Biochemist: One target arginine stands out, surrounded by acidic, aromatic and even basic side chains from our 80-residue minibinder. The target is a bacterial RNA 2',3'-cyclic phosphodiesterase: MLLVACPLSLVTLRMRAFLAVELPADIRRSLADLQSQLAKTRADVKWTEEENLHITMRFLGELTGPQRQGLEEMLRRAASRHHATTVQLDGLGAFPSVDSPRVLWVGIREGQEELTKIAQEIEQGVTALGLPKEDHQFSAHVTLGRVRSPKHRAQLVAAMRAVTWTRPEPFMATHLTLFQSTLTSAGARYTPLVKFPYSIKK

The binder starts as: MTAKEQIYERLAFYMADEEYNPKTKFKDEEERRSAVKLLERLAEKQGMTPIEAVDFIMEAAEDGILDNIEEAKELIEELL

Co-folded model of the target and the binder:
Amino acid sequence: MLLVACPLSLVTLRMRAFLAVELPADIRRSLADLQSQLAKTRADVKWTEEENLHITMRFLGELTGPQRQGLEEMLRRAASRHHATTVQLDGLGAFPSVDSPRVLWVGIREGQEELTKIAQEIEQGVTALGLPKEDHQFSAHVTLGRVRSPKHRAQLVAAMRAVTWTRPEPFMATHLTLFQSTLTSAGARYTPLVKFPYSIKK
Amino acid sequence: MTAKEQIYERLAFYMADEEYNPKTKFKDEEERRSAVKLLERLAEKQGMTPIEAVDFIMEAAEDGILDNIEEAKELIEELL
Repeated sequence: MLLVACPLSLVTLRMRAFLAVELPADIRRSLADLQSQLAKTRADVKWTEEENLHITMRFLGELTGPQRQGLEEMLRRAASRHHATTVQLDGLGAFPSVDSPRVLWVGIREGQEELTKIAQEIEQGVTALGLPKEDHQFSAHVTLGRVRSPKHRAQLVAAMRAVTWTRPEPFMATHLTLFQSTLTSAGARYTPLVKFPYSIKK
Repeated sequence: MTAKEQIYERLAFYMADEEYNPKTKFKDEEERRSAVKLLERLAEKQGMTPIEAVDFIMEAAEDGILDNIEEAKELIEELL
């Protein structure tokens, strides 16, 4: 085995793009508190970092310069056709089920229909630019964490059923954000590249 | 447990949920064995535990940075 005095930092191994709705800091804080309650089970979960909590709208993959330029113009137009929308998070769930959790998430109480309309328009524009079609049906949610082993699964299931998390106040989603996801030796890091405001007017 | 056994067991957990993450499905046993060997080498080269090496690759795939097993293998080979 080679001795490495310090693991080499692979600051940028891969860069990919995705579109998301950002969460206000108070909303992210509320979700982090929920994550902390569930983490007491010591289940083997990779918890999404508080600063990275978001609503994914579309993964875009690797973009060429011309693809990014065309995408940004399309997204600016698409976003302008939608109004700022009220979003309220609620509902702790898991995929495939709460009894067999692999992905832990919080759902959308208010705003799901409008976010779905935006996602459908994004999908149409993305495929018109020649990018691959998304192979999953859109359902807005916030991923809290991903289970990595069966360690303490029963305790996690019990905690999910017992937790008394108060849904946060609604917030106004005012823009769509294009993120760069960068794989580093410490994991994925998200950097905002461009924000696309929704229309203020009807 | 050996490094290969740890990698195999960790991958089996991730792969058991084919409905949720179809991008992590191996074509056959040969592909699985090749992946295990590459991950063992990644762990050694990068100073990771066997578990850490699996988690690094699988988390990248789950975050949408890797689209399929072939891209994951290419990344590992670049890091060897």

Structural biologist: That is target Arg148, which meets binder helices 1 and 3. All structures and outcomes here come from computation, not from measurement.

Biochemist: The first candidate mutates the binder with Phe13→Leu/Tyr20→Asp/Asp63→Phe/Leu79→Ile. Phe13 lies against target Arg102 and the Val147–Pro150 stretch, Tyr20 against target Phe95 and Val103, Asp63 against target Ala188, and Leu79 against target Leu13. Is it a downgrade?

Structural biologist: Yes, a large predicted downgrade, with no reliable placement. Losing Phe13's broad contact may matter, but the mutations aren't separated.

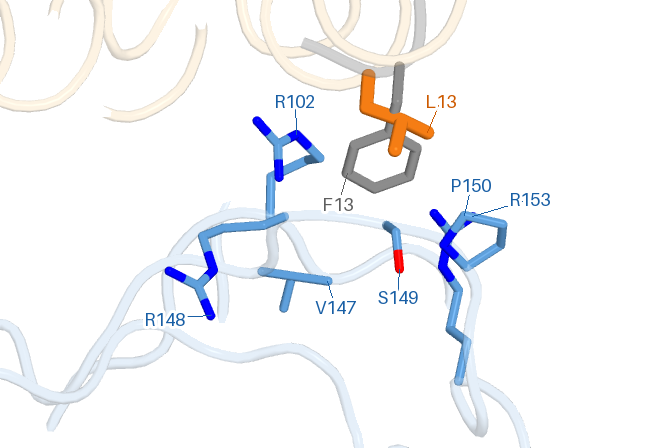
Phe13→Leu near target Arg102 and Val147–Pro150, with the old side chain gray, the new one orange and target residues blue. These views use one predicted model apiece and draw its polar contacts as dashes; the discussion ignores those that don't recur across predictions.

Biochemist: Binder Asp17 touches target Arg102, Glu19 and Tyr20 lie by target Phe95, and Glu59 meets target Lys46 and Arg148. Is Asp17→Glu/Glu19→Ser/Tyr20→Ser/Glu59→Asp expected to enhance or reduce affinity?

Structural biologist: It is expected to do neither. The mutated loop positions lose their contacts, while binder Asp59 keeps both partners, including a salt bridge to Arg148. That suggests the loop contributes little.

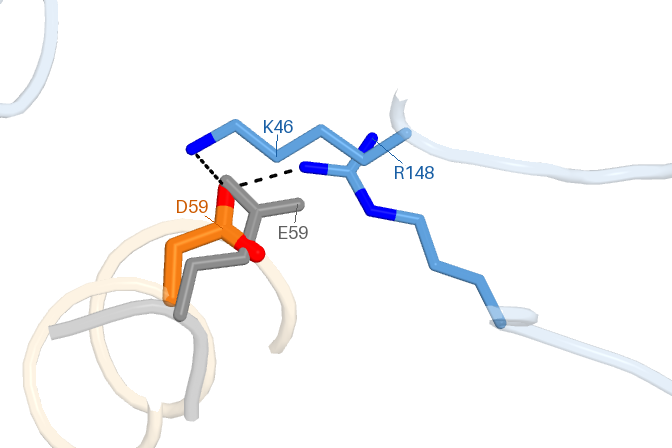
Glu59→Asp beside target Lys46 and Arg148.

Biochemist: Would Tyr14→Arg/Ala16→Ser/Thr24→Val/Ile65→Leu mature affinity? Tyr14 rests on target Arg148, Ala16 grazes target Arg102, Thr24 has no steady partner, and Ile65 contacts target Arg14, Arg16 and Leu183.

Structural biologist: No, predicted affinity stays flat. Binder Ser16 hydrogen-bonds to target Arg102, and Leu65 reaches target Ser181 but loses a backbone hydrogen bond to target Arg16. Gains and losses may cancel.

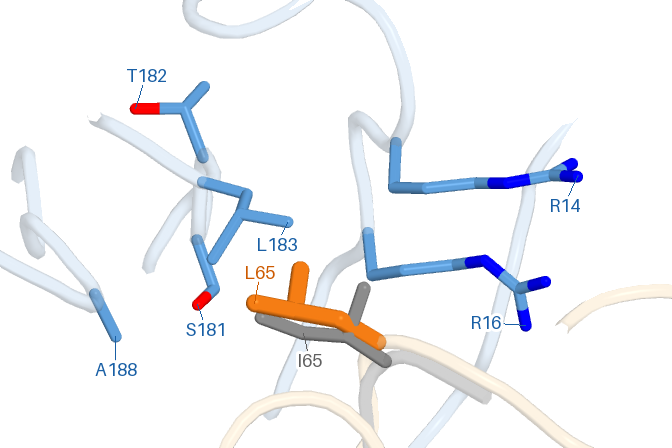
Ile65→Leu among target Arg14, Arg16, Ser181 and Leu183.

Biochemist: Binder Leu66, in the loop after helix 3, only brushes target Arg16. Does Leu66→Tyr damage binding?

Structural biologist: It does; predicted binding suffers. Tyrosine stays peripheral. Although contacts form with target Arg146 and Tyr190, binder Ala60 leaves target Leu183 and binder Ile65 leaves target Arg14. The larger ring may disturb its neighbors' fit.

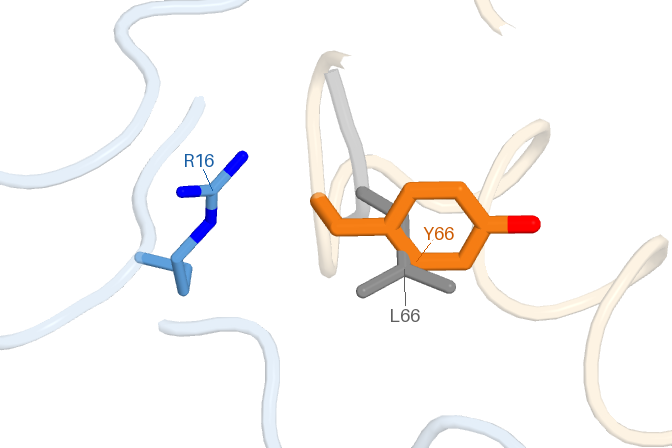
Leu66→Tyr near target Arg16.

Biochemist: Is Asp17→Ile/Phe56→Ile/Glu59→Pro/Leu66→Asp tighter or looser than the current lead? In helix 3, Phe56 covers target Leu13, Leu183 and Ser185, and Glu59 pairs with target Arg148. The two loop residues border target Arg102 and Arg16.

Structural biologist: Much looser, by prediction, with no dependable pose. Proline removes the acid and a backbone hydrogen-bond donor, so it could both break the salt bridge and distort the helix.

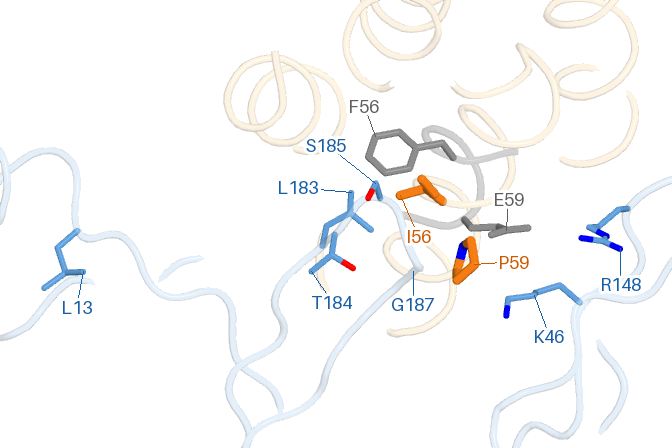
Phe56→Ile/Glu59→Pro with target Leu13, Lys46, Arg148 and Leu183.

Biochemist: What is the expected outcome of Asp17→Pro/Phe56→Asp/Ile65→Val/Glu71→Gln? Asp17 touches target Arg102, Phe56 and Ile65 share target Leu183, and Glu71 in helix 4 forms a salt bridge with target Arg16.

Structural biologist: Probably greatly diminished binding; no clear complex is predicted. Placing a carboxylate against leucines is a plausible cost, as is neutralizing Glu71.

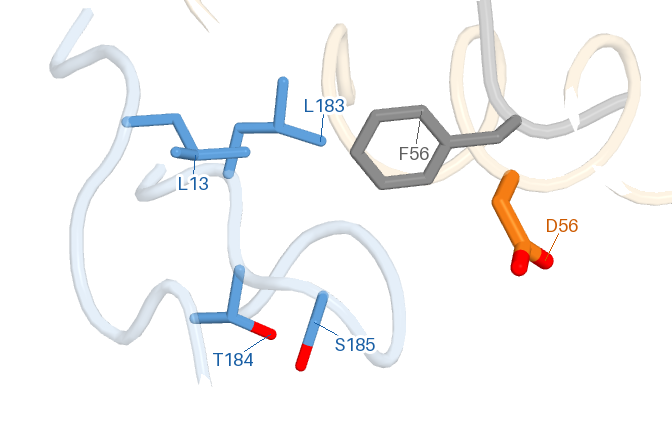
Phe56→Asp, laid onto the earlier design's pose, near target Leu13 and Leu183–Ser185.

Biochemist: Take Arg10→Pro/Glu19→Asp/Glu62→Ile/Glu71→Asp. Arg10 pairs with target Asp44 and hydrogen-bonds to target Arg148's backbone. The glutamates respectively skim target Phe95, contact target Arg146 and pair with target Arg16. Should we consider it a downgrade?

Structural biologist: Yes, a severe predicted downgrade, leaving the pose uncertain. Proline cannot keep the Asp44 salt bridge and may kink helix 1, though the other mutations could contribute.

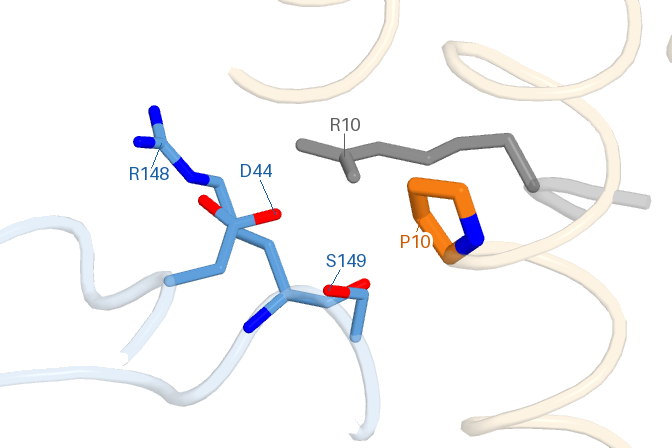
Arg10→Pro beside target Asp44, Arg148 and Ser149.

Biochemist: Is Glu19→Leu alone, at the edge of target Phe95, expected to enhance or reduce affinity?

Structural biologist: Neither, in the prediction. Leucine finds no lasting contact, so simply putting a hydrophobic side chain near that ring seems insufficient.

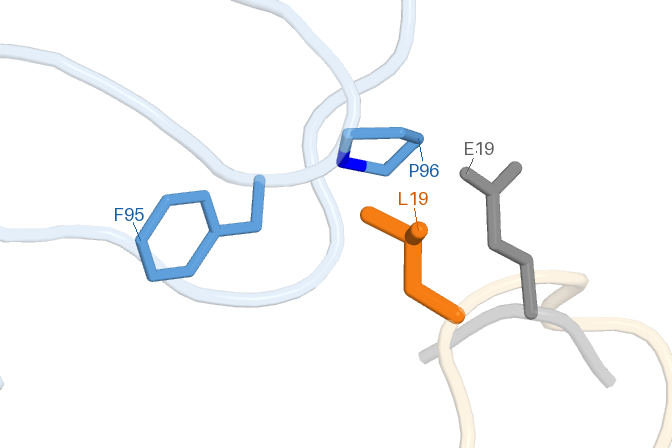
Glu19→Leu near target Phe95 and Pro96.

Biochemist: Would Asp55→Asn/Gly64→Glu/Leu66→Arg/Glu71→Asp be affinity-maturing? Asp55 pairs with target Arg148, and Glu71 with target Arg16, which Gly64 and Leu66 scarcely reach.

Structural biologist: No, it sharply erodes predicted affinity, and the binder shifts. Glu64 gains a salt bridge to target Arg16, but Asn55 and Asp71 lose theirs, and binder Arg66 approaches the like charge of target Arg146. The new pairing apparently cannot compensate.

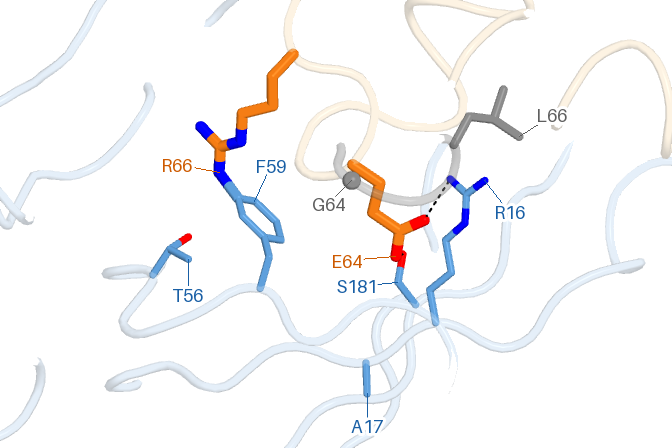
Gly64→Glu/Leu66→Arg near target Arg16, Phe59 and Ser181.

Biochemist: Assess whether Arg10→Ala/Tyr14→Thr/Glu71→Asp/Glu78→Lys damages binding. Arg10 and Tyr14 both touch target Arg148, while Glu71 and Glu78 pair with target Arg16 and Arg14, respectively.

Structural biologist: It does; modelled binding suffers badly, without a convincing pose. Trimming the helix 1 side chains probably removes useful contact, and Lys78 would face a positive charge.

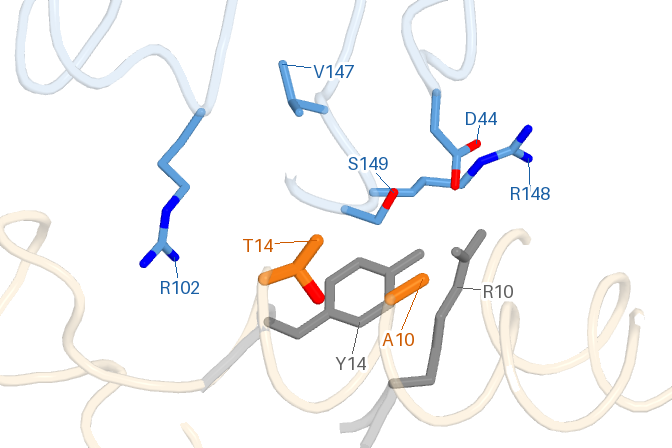
Arg10→Ala/Tyr14→Thr with target Asp44, Arg102 and Arg148.

Biochemist: Consider Ile65→Leu by itself, in the loop against target Arg14, Arg16 and Leu183. Tighter or looser?

Structural biologist: Predicted tighter, and it becomes the current lead. Leucine stays against target Arg16 and Leu183 and adds Ser181, giving up target Arg14 and the backbone hydrogen bond. Branching farther from the backbone may suit this strand surface. The earlier candidate containing it comes out level, so its benefit seems to depend on the accompanying mutations.

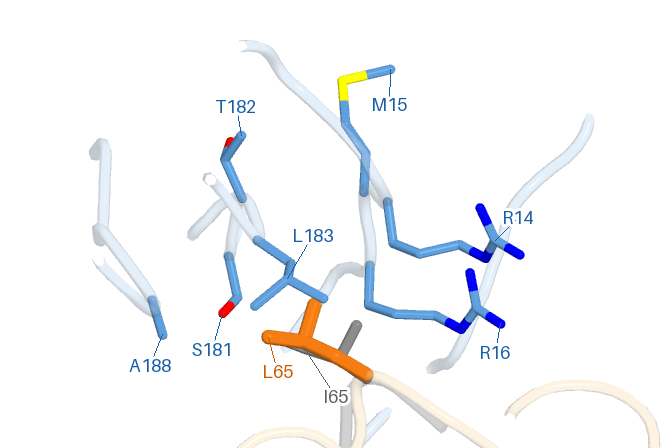
Ile65→Leu against target Arg14–Arg16 and Ser181–Leu183.

Biochemist: On that lead, what do you expect from Arg10→Gln/Phe13→Trp/Tyr14→Asp/Asp55→Gln? The original residues all contact target Arg148.

Structural biologist: Much diminished binding is expected. Tryptophan reaches target Arg153 and hydrogen-bonds to target Val147's backbone, but the glutamines forfeit the salt bridges to target Asp44 and Arg148. Those losses may dominate; tryptophan's own effect remains unknown.

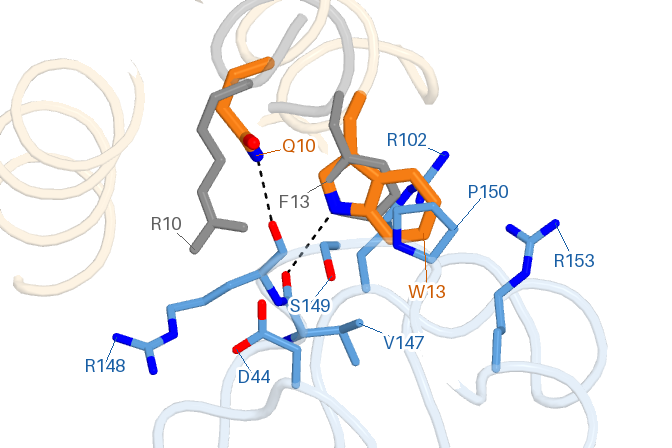
Phe13→Trp/Arg10→Gln with target Asp44, Arg102, Arg148 and Arg153.

Biochemist: Is Tyr14→Arg/Ala16→Ser/Glu59→Asp/Gly64→Asn a downgrade? Tyr14 and Glu59 contact target Arg148, while Ala16 and Gly64 just skim target Arg102 and Arg16, respectively.

Structural biologist: No, a predicted upgrade, and all four join Leu65 in the current lead. Binder Asn64 meets target Phe59, Ser16 hydrogen-bonds to target Arg102, and Asp59 keeps its salt bridge. Binder Arg14 lies against target Arg148, the like charges perhaps offset by nearby acids. Only Asn64 is absent from earlier, level candidates, which is suggestive but doesn't isolate it.

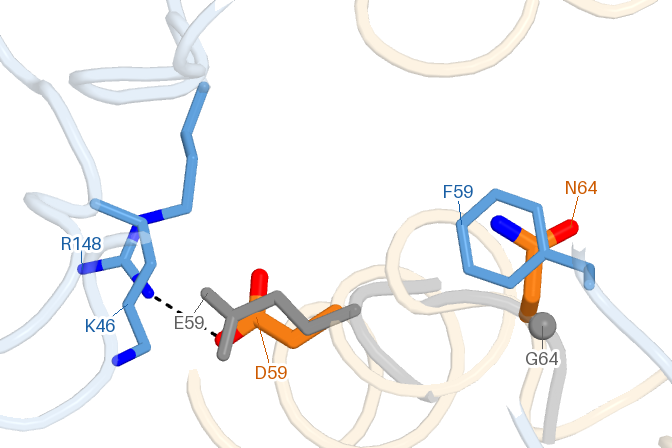
Glu59→Asp/Gly64→Asn with target Lys46, Phe59 and Arg148.

Biochemist: Binder Glu31, in helix 2, has no regular target partner. Should Glu31→Gln enhance or reduce affinity?

Structural biologist: It is expected to do neither. Glutamine also stays clear of the target, which probably explains why losing the charge is tolerated.

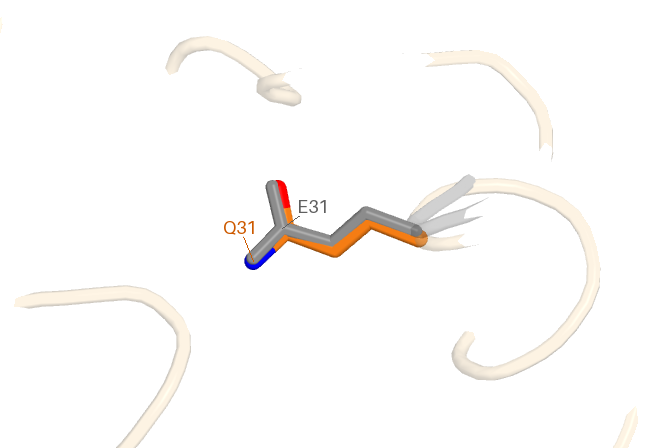
Glu31→Gln, with no target residue close enough to draw.

Biochemist: Would Asp55→Tyr/Asn64→Leu/Asp67→Trp/Glu78→Trp mature affinity? The acids pair with target Arg148, Arg16 and Arg14, in that order, and Asn64 touches target Phe59.

Structural biologist: No, predicted affinity erodes steeply, and no trustworthy pose emerges. Aromatic rings can stack on arginines, but here they probably cannot replace complementary charges, and their bulk may crowd the interface.

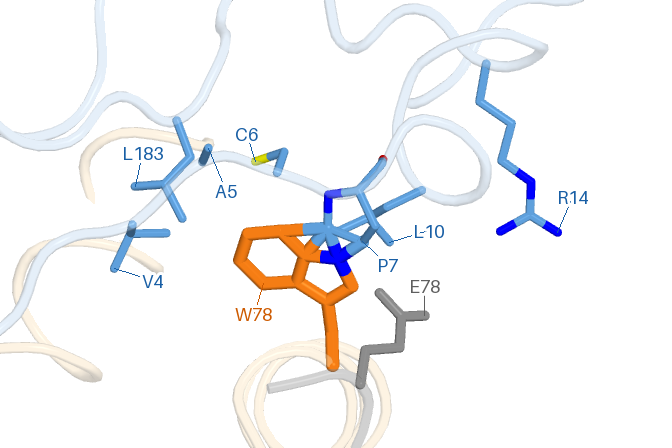
Glu78→Trp near target Pro7, Leu10, Arg14 and Leu183.

Biochemist: Does Phe13→Tyr/Gln46→Phe/Asp55→Arg/Leu66→Asp damage binding? Phe13 and Asp55 engage target Arg148, Gln46 lacks a steady contact, and Leu66 grazes target Arg14 and Arg16.

Structural biologist: It does; computed binding suffers heavily, and the placement is unresolved. Reversing the charge at binder position 55 is a likely cause, turning attraction to Arg148 into repulsion.

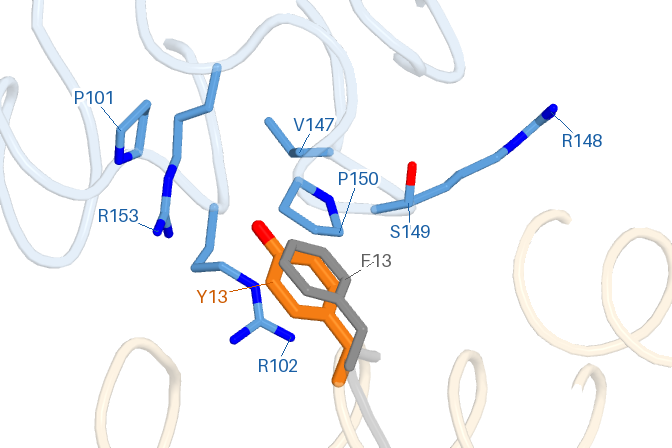
Phe13→Tyr near target Arg102, Val147–Pro150 and Arg153.

Biochemist: Is Phe13→Tyr/Gln46→Ile/Phe56→Leu/Asn64→Ile tighter or looser? Phe13 adjoins target Arg102, Gln46 is outside the interface, Phe56 covers target Leu13 and Leu183, and Asn64 meets target Phe59.

Structural biologist: Predicted far looser, with a shifted pose. Tyr13 adds a hydrogen bond to target Arg102, but Leu56 loses contact, and Ile64 takes over target Ser181 and Leu183 from binder Leu65. Disruption of that hydrophobic patch may explain the drop.

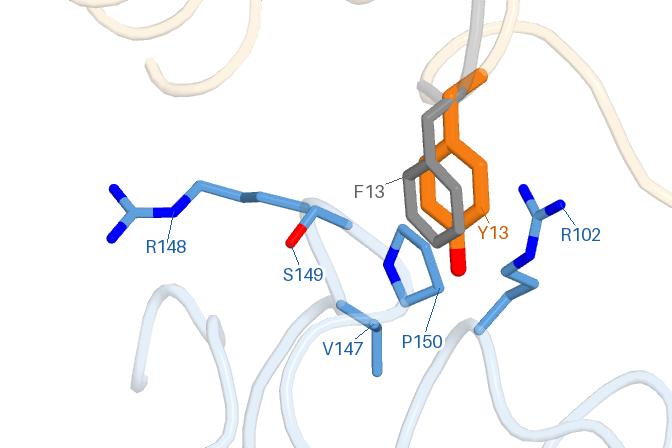
Phe13→Tyr beside target Arg102 and Val147–Pro150.

Biochemist: Binder Arg14 lies against target Arg148, positive beside positive. What is the expected outcome of Arg14→Phe?

Structural biologist: Probably diminished binding, according to the prediction. Phenylalanine still touches Arg148 and removes the like-charge pairing, so the contacts don't explain the loss.

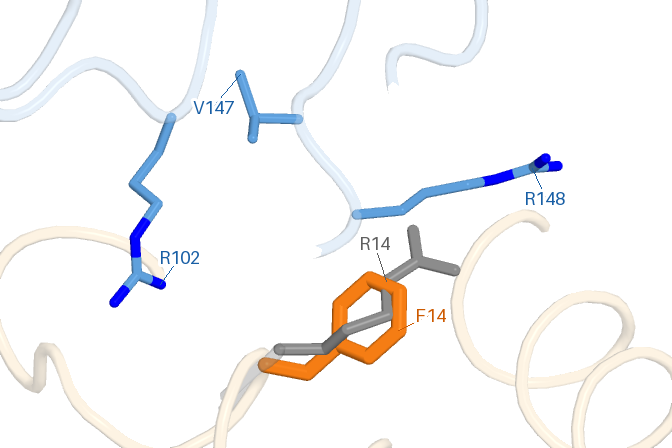
Binder Arg14→Phe near target Arg102, Val147 and Arg148.

Biochemist: Which design comes out best overall?

Structural biologist: The one carrying Tyr14→Arg/Ala16→Ser/Glu59→Asp/Gly64→Asn/Ile65→Leu, predicted to bind far better than the start, with a confidently modelled interface: MTAKEQIYERLAFRMSDEEYNPKTKFKDEEERRSAVKLLERLAEKQGMTPIEAVDFIMDAAEDNLLDNIEEAKELIEELL

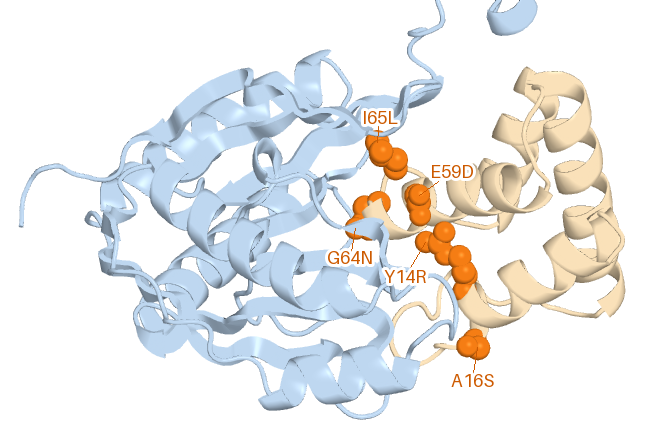
The whole final complex, with the target pale blue, the binder pale orange and side chains that differ from the start as orange spheres.

Biochemist: So what does this target want from a binder?

Structural biologist: The predictions favor acids facing its arginines: binder Asp55 and an acid at 59 for target Arg148, and binder Asp67, Glu71 and Glu78 for target Arg16 and Arg14. Binder Arg10 supplies the opposite pairing, with target Asp44.

They also favor fitted hydrophobic side chains: binder Phe13 along target Arg102 and Val147–Pro150, and binder Phe56 and Leu65 around target Leu183. The small polar binder residues Ser16 and Asn64 add contacts with target Arg102 and Phe59. Single mutations support leucine over isoleucine at binder position 65, leucine over tyrosine at 66, and arginine over phenylalanine at 14, while 19 and 31 tolerate the changes made alone. The rest is inferred from contacts and grouped mutations.

On that evidence, avoid prolines in the interface helices, neutralizing or reversing the salt-bridging charges, and shrinking the binder's Phe13 or Phe56.